The binder, an antibody Fv, covers a surface of a Micrococcales RelE/ParE family toxin (type II toxin-antitoxin system) made up of a helical patch with exposed aromatic side chains, short stretches of strand and several arginine-rich loops.

Target sequence: MSALSWREHPAAREEYLDALAWYDDQEAGLGDRLGDDLDNGVDFIREWPDSAPLYRGRQRIPRLRRKGTDVFPYGIIYFVRDDEVIVVAYAHERRRPGYWRKRLKDL

Starting design: VH: EVQLVESGGGLVQPGGSLRLSCAASGFDVDDYLIHWVRQAPGKGLEWVAYIRRDIDVTYYADSVKGRFTISADTSKNTAYLQMNSLRAEDTAVYYCAREPLEEYGYNAYFDYWGQGTLVTVSS VL: DIQMTQSPSSLSASVGDRVTITCRASQSIGNLLAWYQQKPGKAPKLLIYSASTLASGVPSRFSGSRSGTDFTLTISSLQPEDFATYYCQQYDVYRSITFGQGTKVEIK

Here is the predicted structure of the unmutated complex.
Amino acid sequence: MSALSWREHPAAREEYLDALAWYDDQEAGLGDRLGDDLDNGVDFIREWPDSAPLYRGRQRIPRLRRKGTDVFPYGIIYFVRDDEVIVVAYAHERRRPGYWRKRLKDL
Amino acid sequence: EVQLVESGGGLVQPGGSLRLSCAASGFDVDDYLIHWVRQAPGKGLEWVAYIRRDIDVTYYADSVKGRFTISADTSKNTAYLQMNSLRAEDTAVYYCAREPLEEYGYNAYFDYWGQGTLVTVSS
Amino acid sequence: DIQMTQSPSSLSASVGDRVTITCRASQSIGNLLAWYQQKPGKAPKLLIYSASTLASGVPSRFSGSRSGTDFTLTISSLQPEDFATYYCQQYDVYRSITFGQGTKVEIK
């Protein structure tokens, strides 16, 4: 089975780019390394969409999952619908639970 | 009112085990990071572990990794520190502390602390 | 892991003095630094977070600043209740959390 197709909420793309910029401001090259960590996470999700833990917060519909990144303190919040991976957020571990909930209305 | 109350400290022999509790009130442990920070007698503060229960993230200081386990029970609004294979250098006052989660930032700071519970590891 | 070097380890001062305490990070941490005050037998109390933001209820005589990897806590006019031990605390860009060694502020 090939990796699933995927898409992301526009606000998730925006926060991906903002995070890379913030990390580059801390040390040149960290943004590229964060990008690799997140991209590898998405690639893993596309191949193994059911393997990441279910999100255990208050949001239960759709059935959300969280894939933690390997190095950086991030998680990829996503769900699967019609054999498509839908990325809701690239969430820093210190962001408020469910700050991305309003994005679900657009998806 | 926000409050954290530690319990479970006491005297234990080297190699022994102890479980500390941090009972939270005035907030939901699922909405915050809960930390353990220890302070050996006459020494400075040493961070031990944290948990973010809603996403099942835990992280440990190297000095305790493999020996200590942090957990939380949301039905009791309580965090725990299971301490195994205790050593004399684990003797300290153990504080639990709350870290607020940021709307837009990545800061880590502890806005409320418990009063601590003493663990003594002695032959 | 990032090392935090706090200086001085202790100081003696009189009421009314300006007191300055420094923490140096071994690498860049941005503004990811907090300051705490601890009195004997008590839990630490948050003074400053994000390097320079005063915590709720903390007197304005406390201030924090950053220059590169050097962070400073300043008490503009020392009061009797300010005799305590002060700690800095950082969070690195990965996950680690480290405290400085502490600075004890004593009555001269």
């Amino acid at each position: 089975m090939s990796a699933l197709s995927w898409r992301e909420h526009p606000a998730a793309r925006e926060e991906y780019l903002d995070a890379l910029a913030w990390y580059d401001d801390q040390e040149a090259g960290l943004g590229d390394r964060l990008g690799d960590d997140l991209d590898n996470g998405v690639d893993f999700i596309r191949e193994w969409p059911d393997s990441a833990p279910l999100y255990r917060g208050r949001q239960r519909i759709p059935r959300l999952r969280r894939k933690g990144t390997d190095v950086f303190p991030y998680g990829i919040i996503y769900f699967v619908r019609d054999d498509e991976v839908i990325v809701v957020a690239y969430a820093h571990e210190r962001r408020r639970p469910g700050y991305w909930r309003k994005r679900l209305k657009d998806l | 009112e926000v409050q954290l109350v530690e319990s479970g400290g006491g005297l234990v022999q080297p190699g022994g085990s102890l479980r500390l509790s941090c009972a939270a009130s005035g907030f939901d442990v699922d909405d915050y990071l809960i930390h353990w920070v220890r302070q050996a007698p006459g020494k400075g503060l040493e961070w031990v572990a944290y948990i973010r229960r809603d996403i099942d993230v835990t992280y440990y200081a190297d000095s305790v990794k493999g020996r200590f386990t942090i957990s939380a029970d949301t039905s009791k609004n309580t965090a725990y520190l299971q301490m195994n294979s205790l050593r004399a250098e684990d003797t300290a006052v153990y504080y639990c502390a709350r870290e607020p989660l940021e709307e837009y930032g990545y800061n880590a700071y502890f806005d409320y602390w418990g009063q601590g519970t003493l663990v003594t590891v002695s032959s | 892991d990032i090392q935090m070097t706090q200086s001085p380890s202790s100081l003696s001062a009189s009421v009314g003095d300006r007191v300055t305490i420094t923490c140096r990070a071994s690498q860049s941490i941005g503004n990811l630094l907090a300051w705490y005050q601890q009195k004997p037998g008590k839990a630490p109390k948050l003074l400053i977070y994000s390097a320079s933001t005063l915590a709720s209820g903390v007197p304005s005589r406390f201030s924090g600043s950053r220059s590169g990897t050097d962070f400073t806590l300043t008490i503009s006019s020392l009061q009797p209740e300010d005799f305590a031990t002060y700690y800095c605390q950082q969070y690195d860009v990965y996950r680690s959390i480290t405290f400085g060694q502490g600075t004890k502020v004593e009555i001269k």

Binder residues are marked HC (heavy chain) or LC (light chain), and all others belong to the target. Numbering is sequential along each chain, not by an antibody scheme. All structures and outcomes here are computed predictions, with no experimental measurement behind them. Each variant is built on and compared with the incumbent, the best design up to that point.

## Variant 1: LC Y91K

LC Tyr91, in CDR-L3, hydrogen-bonds to His92 and packs against His92 and Arg94. What is modeled here is its replacement by lysine, which appears to enhance binding greatly, and the variant becomes the incumbent.

LC Lys91 still lies against Arg94 but gives up His92, while HC Ile55 gains contact with Glu93. The contacts do not explain the gain, since the swap brings two positive charges together. A flexible chain may simply fit here better than a rigid ring.

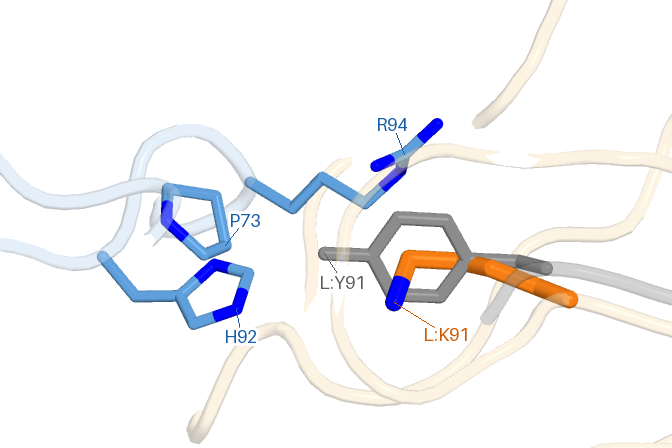
LC Y91K beside target Pro73, His92 and Arg94, with the old side chain gray, the new one orange and target residues blue. Dashes in these pictures mark polar contacts in a single prediction; the text goes by what most predictions agree on, which may be fewer bonds.

## Variant 2: HC E103W/Y106N

In CDR-H3, HC Glu103 forms a salt bridge with Arg96 and a backbone hydrogen bond to Arg95. HC Tyr106 packs against Trp22 and His92 and hydrogen-bonds to Tyr74. Predicted affinity following the two swaps decreases, so the incumbent stays.

HC Trp103 keeps the backbone bond and rests against Arg96 without pairing with its charge. HC Asn106 touches Trp22 and hydrogen-bonds to His92, but misses Tyr74. Losing a broad ring from this aromatic patch is a plausible cost, although neither swap is tested alone.

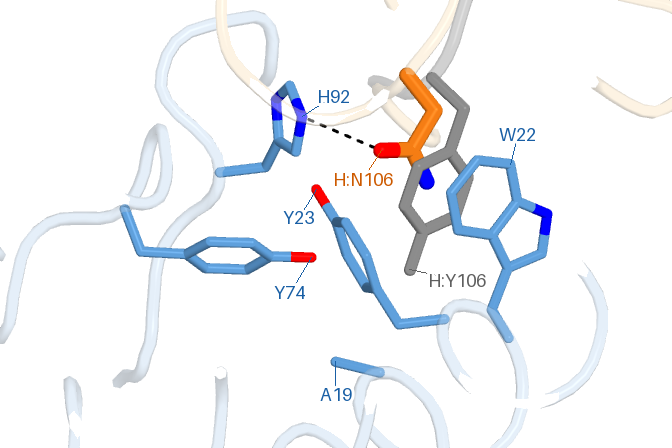
HC Y106N with target Ala19, Trp22, Tyr23, Tyr74 and His92.

## Variant 3: HC V57H, LC V93F

HC Val57, in CDR-H2, touches Glu93. LC Val93 sits against helical Trp22, Tyr23 and Gln26, and its backbone hydrogen-bonds to Tyr23. As far as predicted binding goes, the pair of swaps is detrimental and is not kept.

HC His57 adds a hydrogen bond to Glu93 and LC Phe93 reaches Leu30. However, the backbone bond to Tyr23 disappears, as do the bond from LC Arg95 to Val71 and the salt bridge from HC Glu103. The larger ring may displace CDR-L3, though the histidine could also contribute.

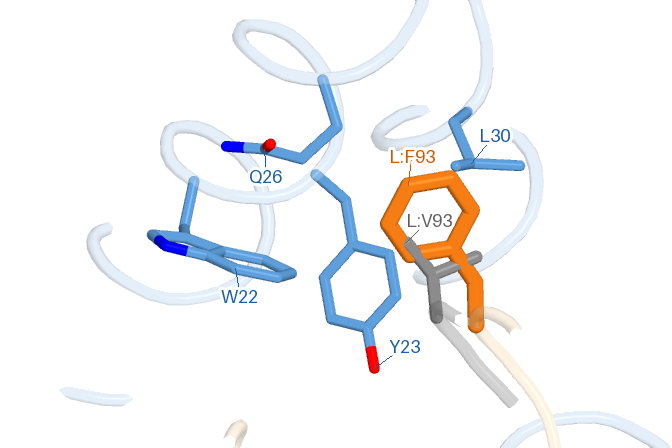
LC V93F with target Trp22, Tyr23, Gln26 and Leu30.

## Variant 4: HC E103F, LC G30Q

HC Glu103 engages Arg95 and Arg96, while LC Gly30, in CDR-L1, only grazes Gln26. Relative to the incumbent, these swaps seem to leave modeled complex formation about the same, and they are not carried forward.

HC Phe103 retains the backbone bond to Arg95 but loses the salt bridge. LC Gln30 hydrogen-bonds to Trp22 and Asp25 and packs against Trp22 and Gln26. Either these changes offset each other or neither matters much.

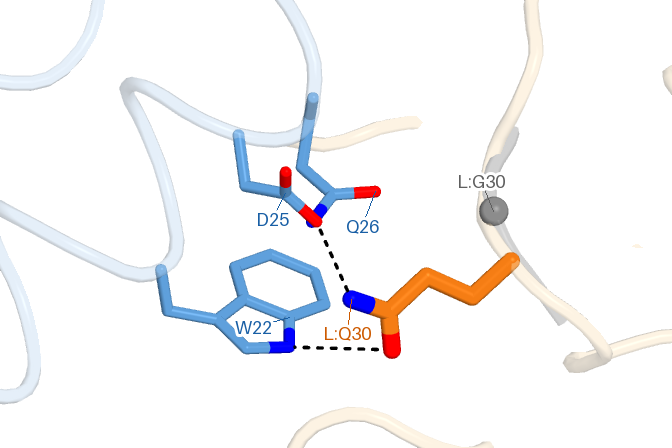
LC G30Q with target Trp22, Asp25 and Gln26.

## Variant 5: HC G105I/A108L

Within CDR-H3, the backbone of HC Gly105 hydrogen-bonds to His92, and HC Ala108 lies just within reach of Arg94. Enlarging both makes predicted binding much weaker, and the incumbent stands.

Neither new residue holds a steady contact with the target, and LC Leu32 comes away from Trp22. The loop may need glycine's backbone freedom, a small residue at HC 108, or both.

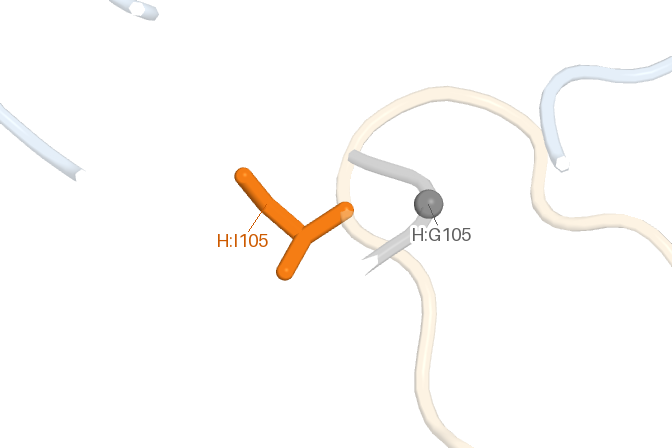
HC G105I, with the old binder laid onto the new pose and no target residue close enough to draw.

## Variant 6: HC R52S, LC V93I

HC Arg52, in CDR-H2, packs against Glu93 and hydrogen-bonds to the backbone of Glu93 and Arg95. LC Val93 rests on the helix at Trp22, Tyr23 and Gln26. Modeled together, the swaps appear to impair binding severely and are dropped.

The complex is too uncertain for new contacts to be assigned. Serine is probably too short to replace arginine's bonds to the target backbone, a more drastic change than valine to isoleucine. Still, both variants that enlarge LC Val93 fare worse, so that swap cannot be cleared.

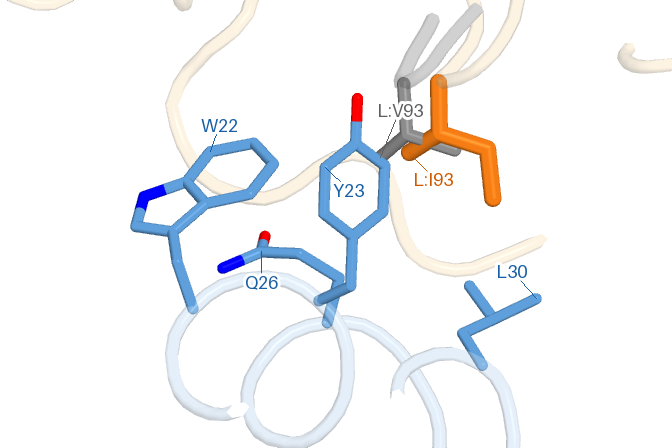
LC V93I with target Trp22, Tyr23, Gln26 and Leu30.

## Variant 7: HC L101H/E102Q

HC Leu101, in CDR-H3, packs against Arg94, Arg96 and Pro97, and HC Glu102 shares a main-chain hydrogen bond with Arg94. Predicted affinity increases with this pair of swaps, and the variant becomes the incumbent.

HC His101 lies against Arg96 and Pro97, while HC Gln102 only brushes Arg94, Arg95 and Arg96. HC Asp31 gains a salt bridge to Arg58 and HC Arg52 now reaches Pro97, although HC Glu103 loses its salt bridge. A flat, polar ring may suit the arginine and proline surface better than leucine, but the credit cannot be divided between the swaps.

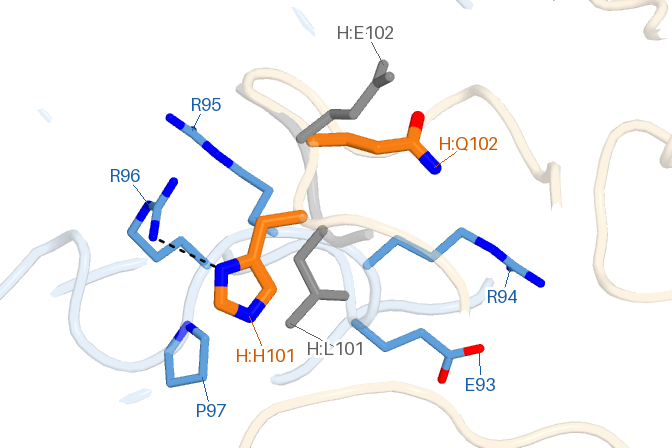
HC L101H/E102Q with target Glu93, Arg94, Arg95, Arg96 and Pro97.

## Variant 8: HC L33Y, LC R95G

HC Leu33, in CDR-H1, packs against Arg94. LC Arg95, in CDR-L3, hydrogen-bonds to the backbone of Val71 and Phe72, rests on Pro73 and forms a salt bridge with Glu93. For predicted binding, the combination is strongly detrimental, and the incumbent is retained.

HC Tyr33 keeps the Arg94 contact and adds packing and a hydrogen bond with Glu93, whereas LC Gly95 makes no lasting contact. Removing an arginine that links two target loops is the likelier cause, though it is not isolated.

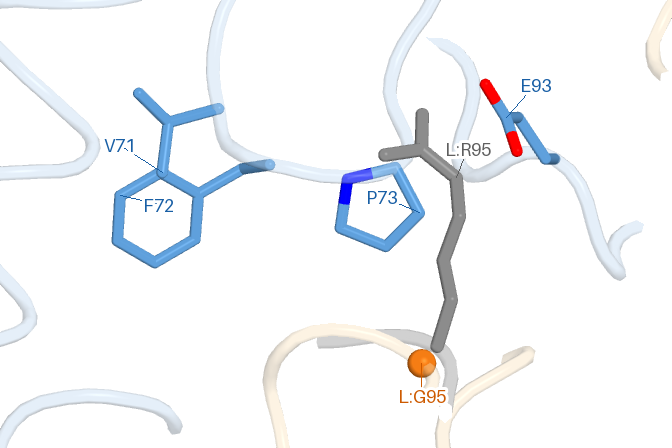
LC R95G with target Val71, Phe72, Pro73 and Glu93.

## Variant 9: HC E99D/Q102D

HC Glu99, in CDR-H3, packs against Arg94 and forms a salt bridge with it, while HC Gln102 skims the same target loop. Against the incumbent, two aspartates seem to leave modeled complex formation essentially unaffected, and they are not adopted.

HC Asp99 preserves both interactions. The backbones of HC Asp102, HC Pro100 and HC Gly105 now bond to Arg94, while LC Lys91 loses contact with it. The contacts around this arginine apparently rearrange without net benefit.

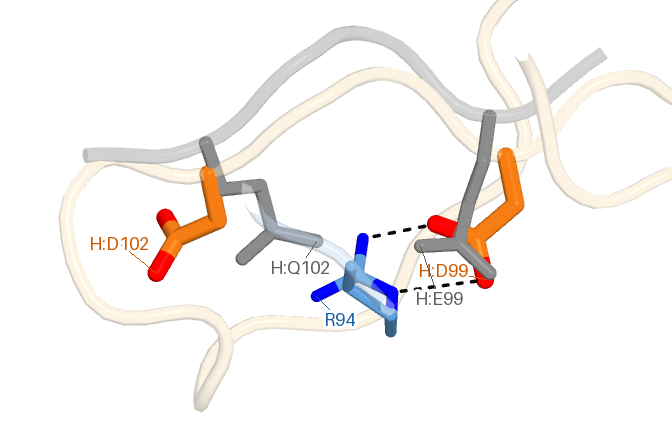
HC E99D/Q102D with target Arg94.

## Variant 10: HC Q102D

HC Gln102, with its faint contacts to Arg94, Arg95 and Arg96, is now swapped alone. Aspartate makes predicted binding little different, so glutamine stays.

HC Asp102 is just as loosely engaged and forms no salt bridge despite the nearby arginines. Charge here seems unimportant, which hints that the gain in variant 7 did not come merely from removing an acid.

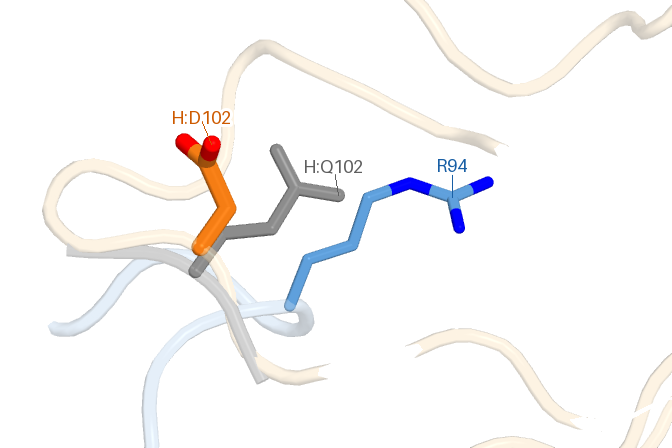
HC Q102D with target Arg94.

## Variant 11: HC H101R/A108L

HC His101 packs against Arg96 and Pro97, and HC Ala108 makes marginal contact with Arg94. This modeled pair of swaps appears to impair binding greatly and is set aside.

HC Arg101 loses Pro97 and places its positive charge beside Arg96, while HC Leu108 adds no real contact. Repulsion is a plausible cause. However, HC A108L also occurs in variant 5, another large predicted loss, so crowding within the loop is plausible too.

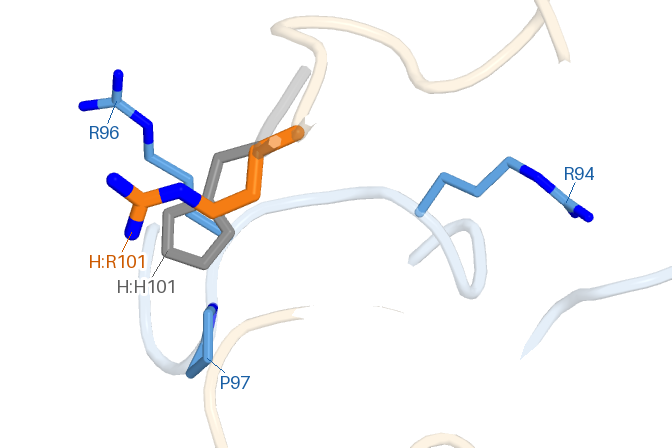
HC H101R with target Arg94, Arg96 and Pro97.

## Variant 12: HC D54R/E99Q

HC Asp54, in CDR-H2, lightly touches Tyr55, Arg56 and Pro97, and HC Glu99 pairs with Arg94. Predicted affinity decreases sharply after these swaps, leaving the incumbent in place.

No reliable binding geometry emerges. The variant removes two acids and adds an arginine opposite a basic surface, so poorer charge complementarity is a reasonable inference. Either swap could dominate.

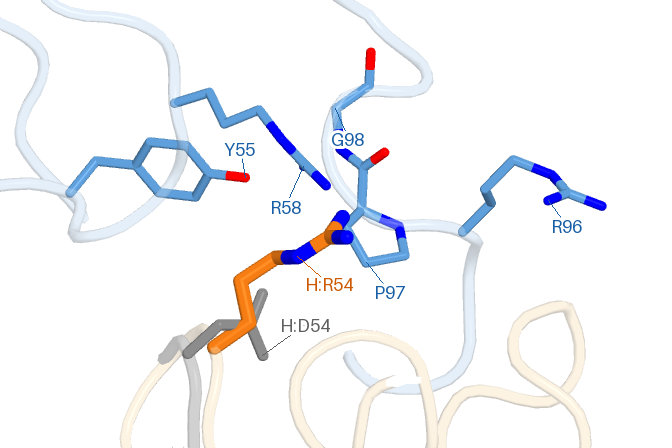
HC D54R, with the variant laid onto the earlier design's pose, near target Tyr55, Arg58, Arg96, Pro97 and Gly98.

## Variant 13: HC E99D

HC Glu99, the salt-bridge partner of Arg94, is shortened on its own. In terms of predicted binding the swap is roughly neutral, and glutamate is retained.

HC Asp99 maintains the packing and the salt bridge, and HC Asp31 switches from Arg58 to Arg56. Together with variants 9 and 12, this suggests that negative charge at HC 99 matters more than side-chain length.

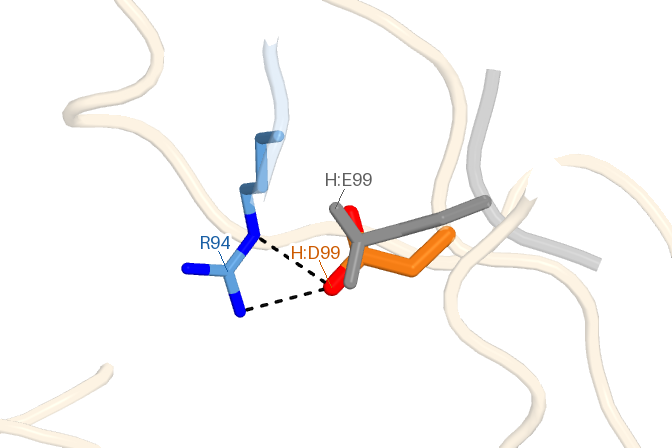
HC E99D with target Arg94.

## Variant 14: HC R53Q/Y104R

HC Arg53, in CDR-H2, sits near the like-charged Arg56, and HC Tyr104, in CDR-H3, grazes His92 and Arg95. Relative to the incumbent, the swaps seem to leave predicted complex formation about unchanged and are not kept.

HC Gln53 has no persistent target contact, and HC Arg104 only skirts Trp22, His92 and Arg95. HC Tyr106 gains a hydrogen bond to Tyr74, while HC Asp31 loses its bridge to Arg58. Both swapped positions appear peripheral.

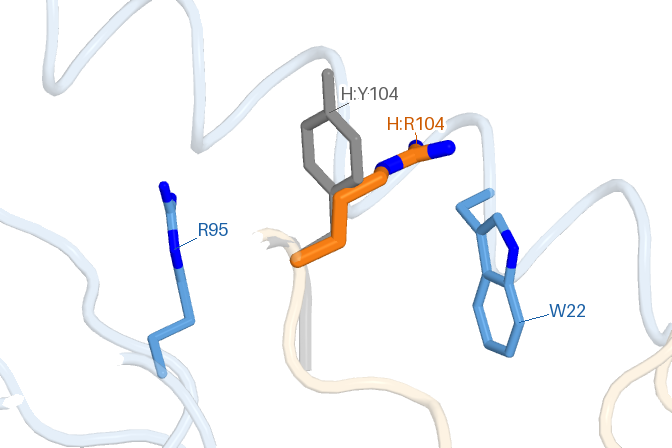
HC Y104R with target Trp22 and Arg95.

## Variant 15: HC R53A

HC Arg53, the positive neighbor of Arg56, is trimmed to alanine. This makes modeled binding no different to speak of, and the incumbent remains.

HC Ala53 makes no stable contact. HC Asp54 gains a salt bridge to Arg56, but HC Asp31 loses its own to Arg58. As in variant 14, removing the like charge brings no benefit, perhaps because this edge of the interface readily trades partners.

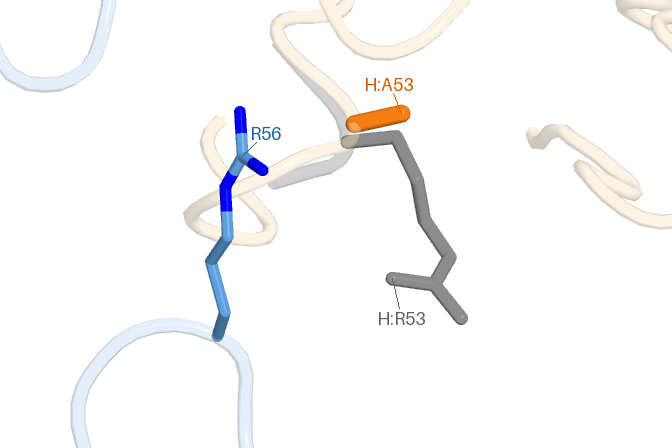
HC R53A with target Arg56.

## The final design

The best design overall is variant 7, carrying LC Y91K and HC L101H/E102Q. It is predicted to bind far better than the starting design, and its interface is modeled with confidence.

Final design: VH: EVQLVESGGGLVQPGGSLRLSCAASGFDVDDYLIHWVRQAPGKGLEWVAYIRRDIDVTYYADSVKGRFTISADTSKNTAYLQMNSLRAEDTAVYYCAREPHQEYGYNAYFDYWGQGTLVTVSS VL: DIQMTQSPSSLSASVGDRVTITCRASQSIGNLLAWYQQKPGKAPKLLIYSASTLASGVPSRFSGSRSGTDFTLTISSLQPEDFATYYCQQKDVYRSITFGQGTKVEIK

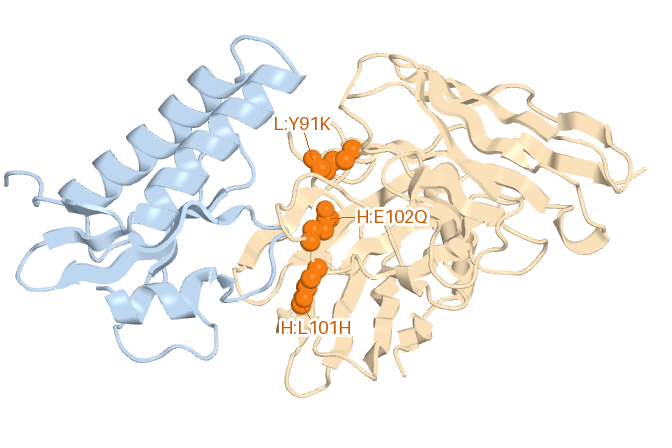
The whole final complex, with the target pale blue, the binder pale orange and side chains that differ from the start as orange spheres.

## What the target wants

The predictions favor a binder centered on the loop from Glu93 to Pro97. Arg94 is best met by an acid at HC 99, either glutamate or aspartate, and by lysine over tyrosine at LC 91, for reasons that remain unclear. Histidine at HC 101, introduced with glutamine at HC 102, covers Arg96 and Pro97. Long hydrogen-bond donors, HC Arg52 and LC Arg95, grip the target backbone, and the latter also pairs with Glu93.

On the helical side, the favored design keeps an aromatic ring at HC 106 against Trp22, Tyr23 and His92, and a compact valine at LC 93. LC 30 and HC 53, 102, 103 and 104 appear more tolerant.

The predictions argue against truncating either anchoring arginine, adding bulk at HC 105, HC 108 or LC 93, and placing arginine at HC 54 or HC 101. These cautions all rest on paired swaps, so individual blame is inferred. Extra contacts alone are a poor guide, as several variants gain hydrogen bonds with no improvement in predicted binding.